Q: A phenylalanine on one of the target's helices lies against both helices of a 63-residue minibinder. The target is a DUF7344 domain-containing protein from Halobiforma.

Target sequence: MAPALDGHDDRDDSQDRGSNGADGSTLPVDAVFDVLASSRRRAVIGHFLERSSADEVPIDDLVDAVARADESNRDAVEIDLRHHHLPALADYGIVALEWTNDRVRYRESPAVERCLEVAADSRLEST

Starting binder: NKIKKIIKKIMYEEKYKFLKWALKNLKKKIKKNGPTSDLLSFYYLFKKAKKKTKKKLKKIEKQ

Here is the predicted structure of the unmutated complex.
């Protein structure tokens, strides 16, 4: 004879406030990989990480950095950044777009930064 | 519609290429530094994501 003393068994199991995302600013893993999928988005993030003393830059600085990184036409890069990549980064909360001054502000994203570091070439000490 | 399907395919192809590239680099790091628990965790995470992405590309191709 075994005593069954757990009277809460009948309860709806969604009683756990469960997965309230205790890491409010942390991106889901799939979102991290979606962010990092584009070489141009990686170049934008890399530019901010190089300039740790400035978290807000003109969009033109990002265009120059990306065009230099992939040896692409500057005008095409600008269109791509303005209409696709910067809005996507803003949607993920990685940047904020300062419309009135045509500037971009970086928000820290430790998960994205860590995954980018791990994914980069094996030359760890060259940074 | 057709435009949305094309855009989605391009996005998954780009993601797949990134995950392949990242896994290649991660294999190099594991070979050089040894299979630390962090590197192994990232390796399996990236590998799972690559497999998932490939399945989605095959699904789009069938449509």
């Amino acid at each position: 004879m075994a005593p069954a003393l757990d009277g809460h068994d009948d309860r709806d199991d969604s009683q756990d406030r469960g997965s309230n995302g205790a890491d409010g600013s942390t991106l889901p893993v799939d979102a991290v990989f979606d962010v990092l999928a584009s070489s141009r988005r990686r170049a934008v993030i890399g530019h901010f990480l190089e300039r740790s003393s400035a978290d807000e830059v003109p969009i033109d600085d990002l265009v120059d950095a990306v065009a230099r990184a992939d040896e692409s036409n500057r005008d095409a890069v600008e269109i791509d950044l303005r209409h696709h990549h910067l809005p996507a980064l803003a949607d993920y909360g990685i940047v904020a777009l300062e419309w009135t001054n045509d500037r971009v502000r970086y928000r820290e994203s430790p998960a994205v930064e860590r995954c980018l570091e791990v994914a980069a070439d094996s030359r760890l000490e060259s940074t | 519609n057709k435009i949305k399907k094309i855009i989605k395919k391009i996005m998954y192809e780009e993601k797949y290429k990134f995950l392949k590239w990242a896994l290649k680099n991660l294999k190099k790091k594991i070979k050089k530094n040894g299979p630390t628990s962090d590197l192994l965790s990232f390796y399996y995470l990236f590998k799972k994501a690559k497999k998932k992405t490939k399945k989605k590309l095959k699904k789009i191709e069938k449509q």

How do they meet?

A: That phenylalanine, target F33, touches binder K15 and L19 on helix 1, and L45, F46 and A49 on helix 2. Both helices also reach the target stretch around V118 and A119. Every structure and binding outcome here comes from computation rather than measurement.

Q: Taking the best design so far as each trial's parent, what should I expect from N25W?

A: Expect much weaker binding. Binder N25, on helix 1, hydrogen-bonds to the backbone of target A119. Bulky tryptophan probably cannot reproduce that bond, and the variant has no reliable pose.

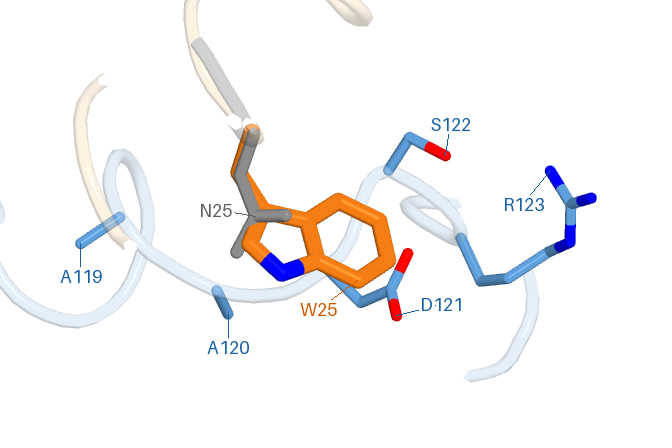
N25W is overlaid on the parent's pose near target A119, A120 and D121, with the old side chain gray, the new one orange and target residues blue. Throughout, dashed lines are the polar contacts of just the one model drawn; the discussion ignores those that don't recur across predictions.

Q: Is N25S predicted to be the better binder?

A: No, it is predicted to be far worse, again with uncertain placement. Serine may be too short to reach target A119. Since both larger and smaller replacements fare badly, asparagine's particular geometry seems to matter.

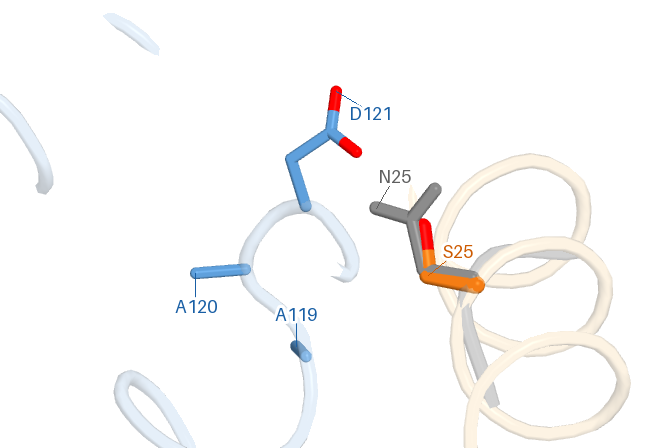
N25S is overlaid on the parent's pose beside target A119, A120 and D121.

Q: Does K32R improve predicted binding?

A: Yes, greatly, and this variant becomes the parent. Binder K32, on helix 1, has no consistent target contact, and arginine only grazes target L124. So slight a contact does not explain the gain.

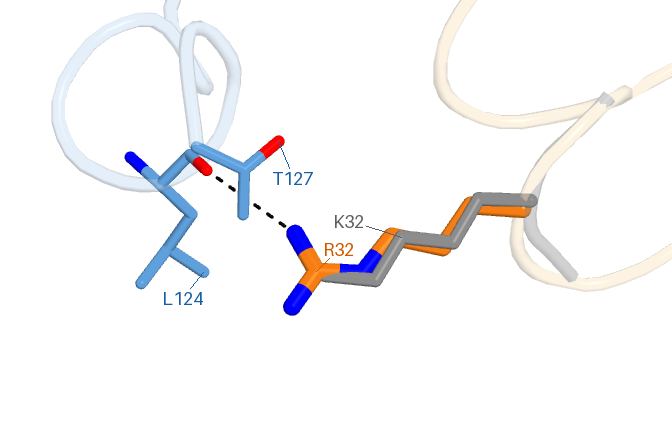
K32R appears near target L124 and T127, with the old binder overlaid on the new pose.

Q: Does R32L with F42L retain less predicted affinity than the parent?

A: Yes, far less, and no dependable pose emerges. The new arginine is gone, as is the helix 2 ring that rests on target R114, C115 and V118. Leucine may cover that patch less fully, but either replacement could be responsible.

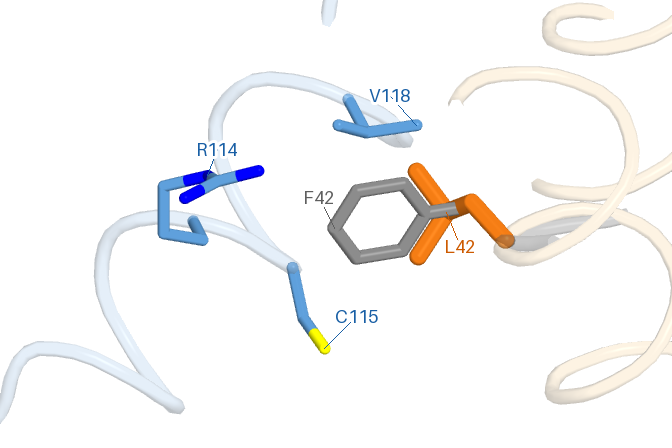
F42L is overlaid on the parent's pose beside target R114, C115 and V118.

Q: What would you expect from K29V with K48E?

A: Expect much weaker binding, with no clear placement. Binder K29, on helix 1, hydrogen-bonds to the backbone of target E117 and V118, which valine's side chain cannot do. Binder K48, on helix 2, brushes target D10 and D12, which might repel glutamate. The two effects cannot be separated.

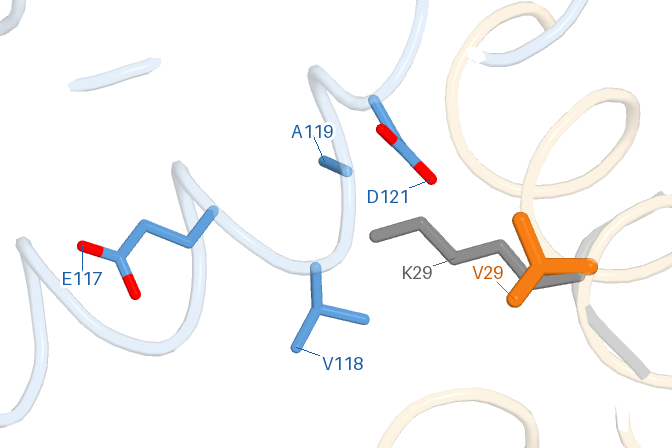
K29V is overlaid on the parent's pose near target E117, V118 and D121.

Q: Is E14W with L45V predicted to bind better?

A: No, far worse, and its pose is unresolved. Binder E14, on helix 1, lies against target A37 and S38, while binder L45 covers target V29 and F33. Tryptophan may crowd the first spot, or valine may fall short of the second.

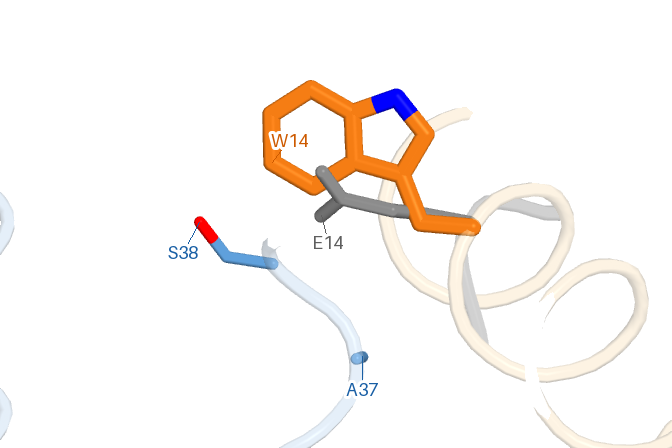
E14W is shown with target A37 and S38.

Q: Does E14P with L45I improve modelled binding?

A: No, predicted binding is much worse. Proline keeps target A37 but loses S38, and isoleucine keeps target F33 but loses V29. Binder K15 and K29 also lose some packing, although binder F18 gains target F33. Proline may disturb helix 1, and isoleucine's branching may fit poorly, but neither is tried alone.

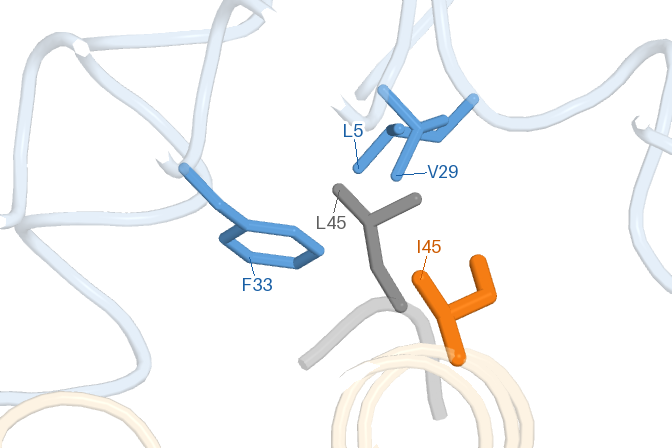
L45I is shown with target L5, V29 and F33.

Q: Does W21E with F46H retain less predicted affinity than the parent?

A: Yes, far less, and the binder cannot be placed with any certainty. Binder W21, on helix 1, leans on target R42, A119 and A120, while binder F46 spans target F33, C115 and A119. Both replacements bring polar groups to a largely nonpolar surface, which probably costs packing, though their shares of the loss are unknown.

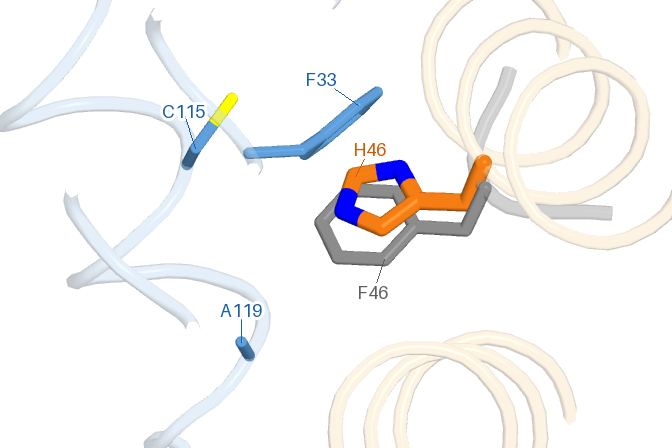
F46H is shown with target F33, C115 and A119.

Q: What should I expect from L45N alone?

A: Expect weaker binding. Asparagine still touches target V29 and F33, but the binder shifts: its F18 gains target F33 while its F46 loses target A119. A polar amide probably suits this greasy patch less than leucine does.

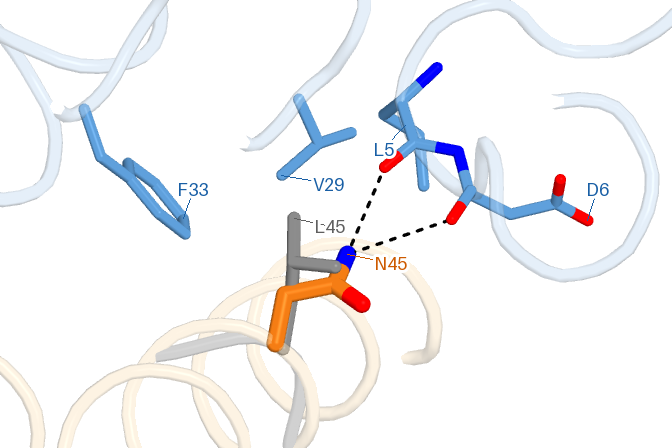
L45N appears near target V29 and F33, with the old binder overlaid on the new pose.

Q: Is K29A with L45Q predicted to be the better binder?

A: No, it is predicted to be worse, and it sits in a different arrangement. Binder position 29 gives up its bonds to target E117 and V118 and lands on F33. Binder position 45 moves from target V29 and F33 to A119 and S122. Either lost anchor could underlie the rearrangement.

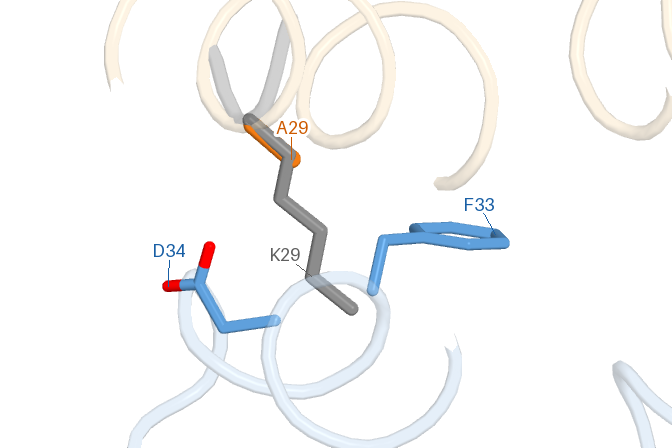
K29A appears near target F33 and D34, with the old binder overlaid on the new pose.

Q: Does L26N with F46Y improve computed binding?

A: No, it makes predicted binding worse. Binder L26, on helix 1, rests on target V118, which asparagine hardly reaches. Tyrosine keeps the old ring's contacts with target F33 and C115 but loses A119. Binder K15 gains a salt bridge to target D30, and binder F18 reaches target F33, apparently without offsetting the lost nonpolar packing.

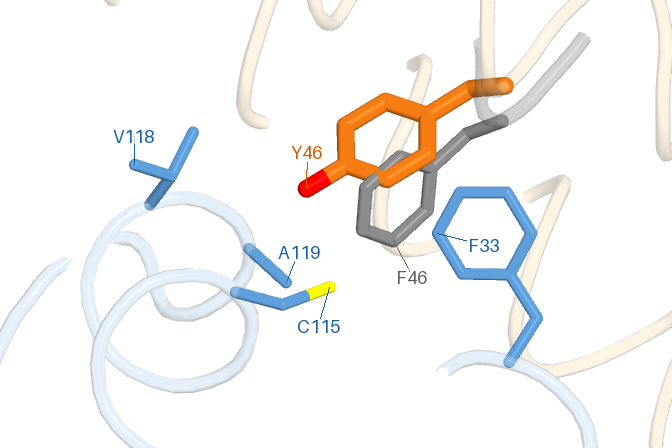
F46Y is shown with target F33, C115, V118 and A119.

Q: Does A49L retain less predicted affinity than the parent?

A: Yes, far less, leaving no trustworthy pose. Binder A49 sits directly against target F33, so there is probably little room for more than its methyl group.

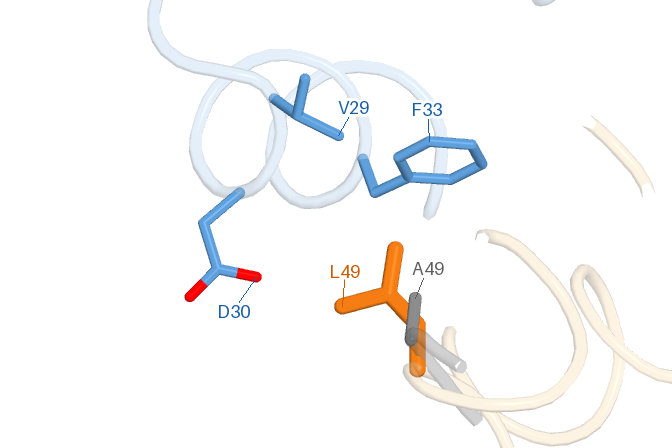
A49L is shown with target V29, D30 and F33.

Q: What would you expect from N25Y with L26R?

A: Expect much weaker binding, with the pose in doubt. Tyrosine removes the amide that bonds to the backbone of target A119, and arginine puts a charge where leucine meets target V118. The earlier replacements of binder N25 suggest that losing it could be enough, so arginine's part is unclear.

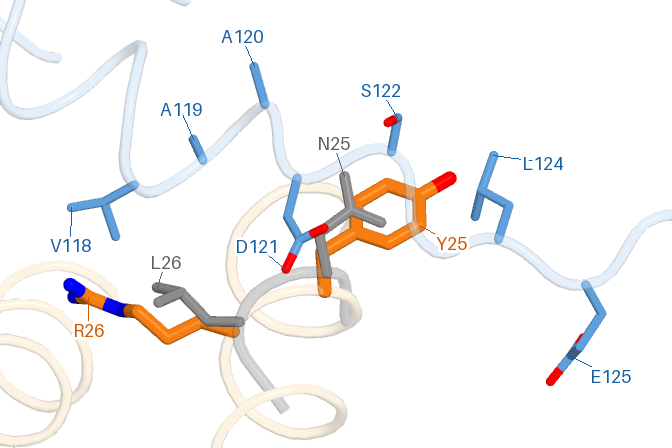
N25Y and L26R are shown with target V118, A119, A120 and D121.

Q: Is K15E with F18A predicted to be the better binder?

A: No, it is predicted to be far worse, with no settled placement. Binder K15 lies across target F33 and A37 and forms a salt bridge with D34, which glutamate would likely repel. Binder F18, also on helix 1, nestles among target L36, A37, R42 and A119, where alanine probably leaves a hollow. Either change could account for the drop.

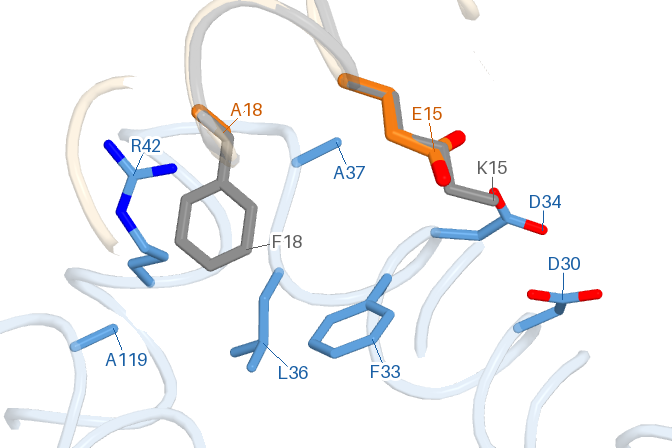
F18A and K15E are overlaid on the parent's pose near target F33, D34, L36, A37, R42 and A119.

Q: Does M11H with L26I improve predicted binding?

A: Yes, and this variant becomes the parent, with K32R carried along. Binder M11, on helix 1, makes no lasting target contact, whereas histidine rests against target D34 and hydrogen-bonds to it. Isoleucine preserves leucine's contact with target V118, and binder K52 gains packing against target D30. The new hydrogen bond is a plausible contributor, but neither replacement is tried alone.

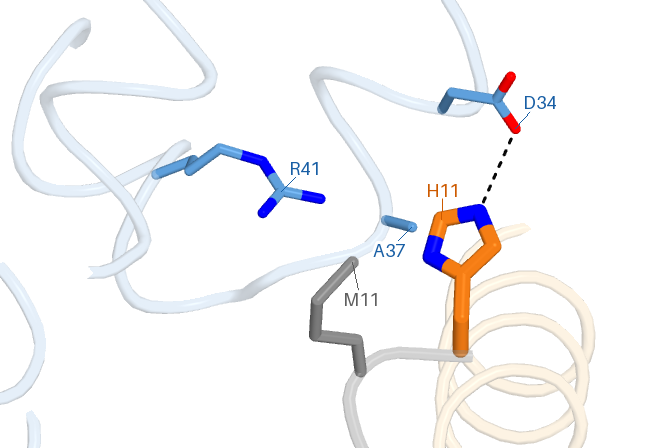
M11H is shown with target D34, A37 and R41.

Q: Does I7M with E14Q retain less predicted affinity than this parent?

A: No, it retains about the same, so the parent stays. Binder position 7, on helix 1, has no regular target contact with either side chain. Glutamine only skims target A37, where glutamate meets both A37 and S38, and binder K52 loses its packing against target D30. Those contacts may contribute little.

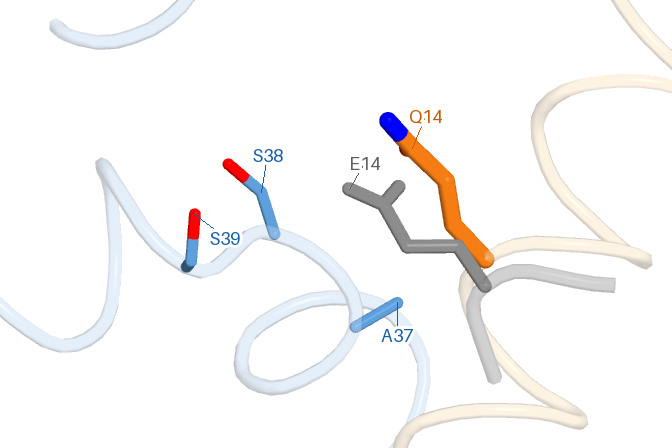
E14Q is shown with target A37, S38 and S39.

Q: Which design comes out best overall?

A: The one carrying M11H, L26I and K32R. It is predicted to bind far better than the starting binder, and its interface is modelled with confidence.

Final binder: NKIKKIIKKIHYEEKYKFLKWALKNIKKKIKRNGPTSDLLSFYYLFKKAKKKTKKKLKKIEKQ

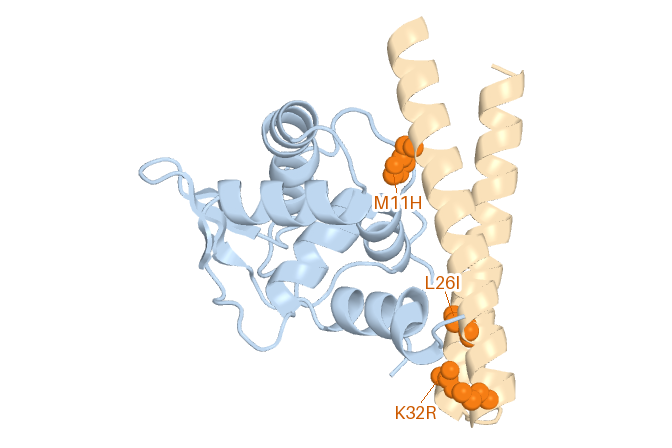
The whole final complex shows the target in pale blue and the binder in pale orange, with the side chains from M11H, L26I and K32R as orange spheres.

Q: So what does this target want from a binder?

A: The predictions favor a nonpolar core covering target F33, V118 and A119. On the binder, that means aromatic rings at F18, W21, F42 and F46, leucine at 45, leucine or isoleucine at 26, and a small alanine at 49. Binder L19 and A22 also line this core but are never varied, and the evidence for the rings comes only from paired replacements.

Around the core, they favor binder N25 and K29 bonding to the target backbone from E117 to A119, with binder H11 and K15 facing target D34 and binder K52 facing target D30. Arginine at binder position 32 is strongly favored over lysine, though contacts do not show why.

They argue against resizing binder N25, adding bulk at A49, putting polar side chains into the core and, more tentatively, placing glutamate opposite the target's aspartates.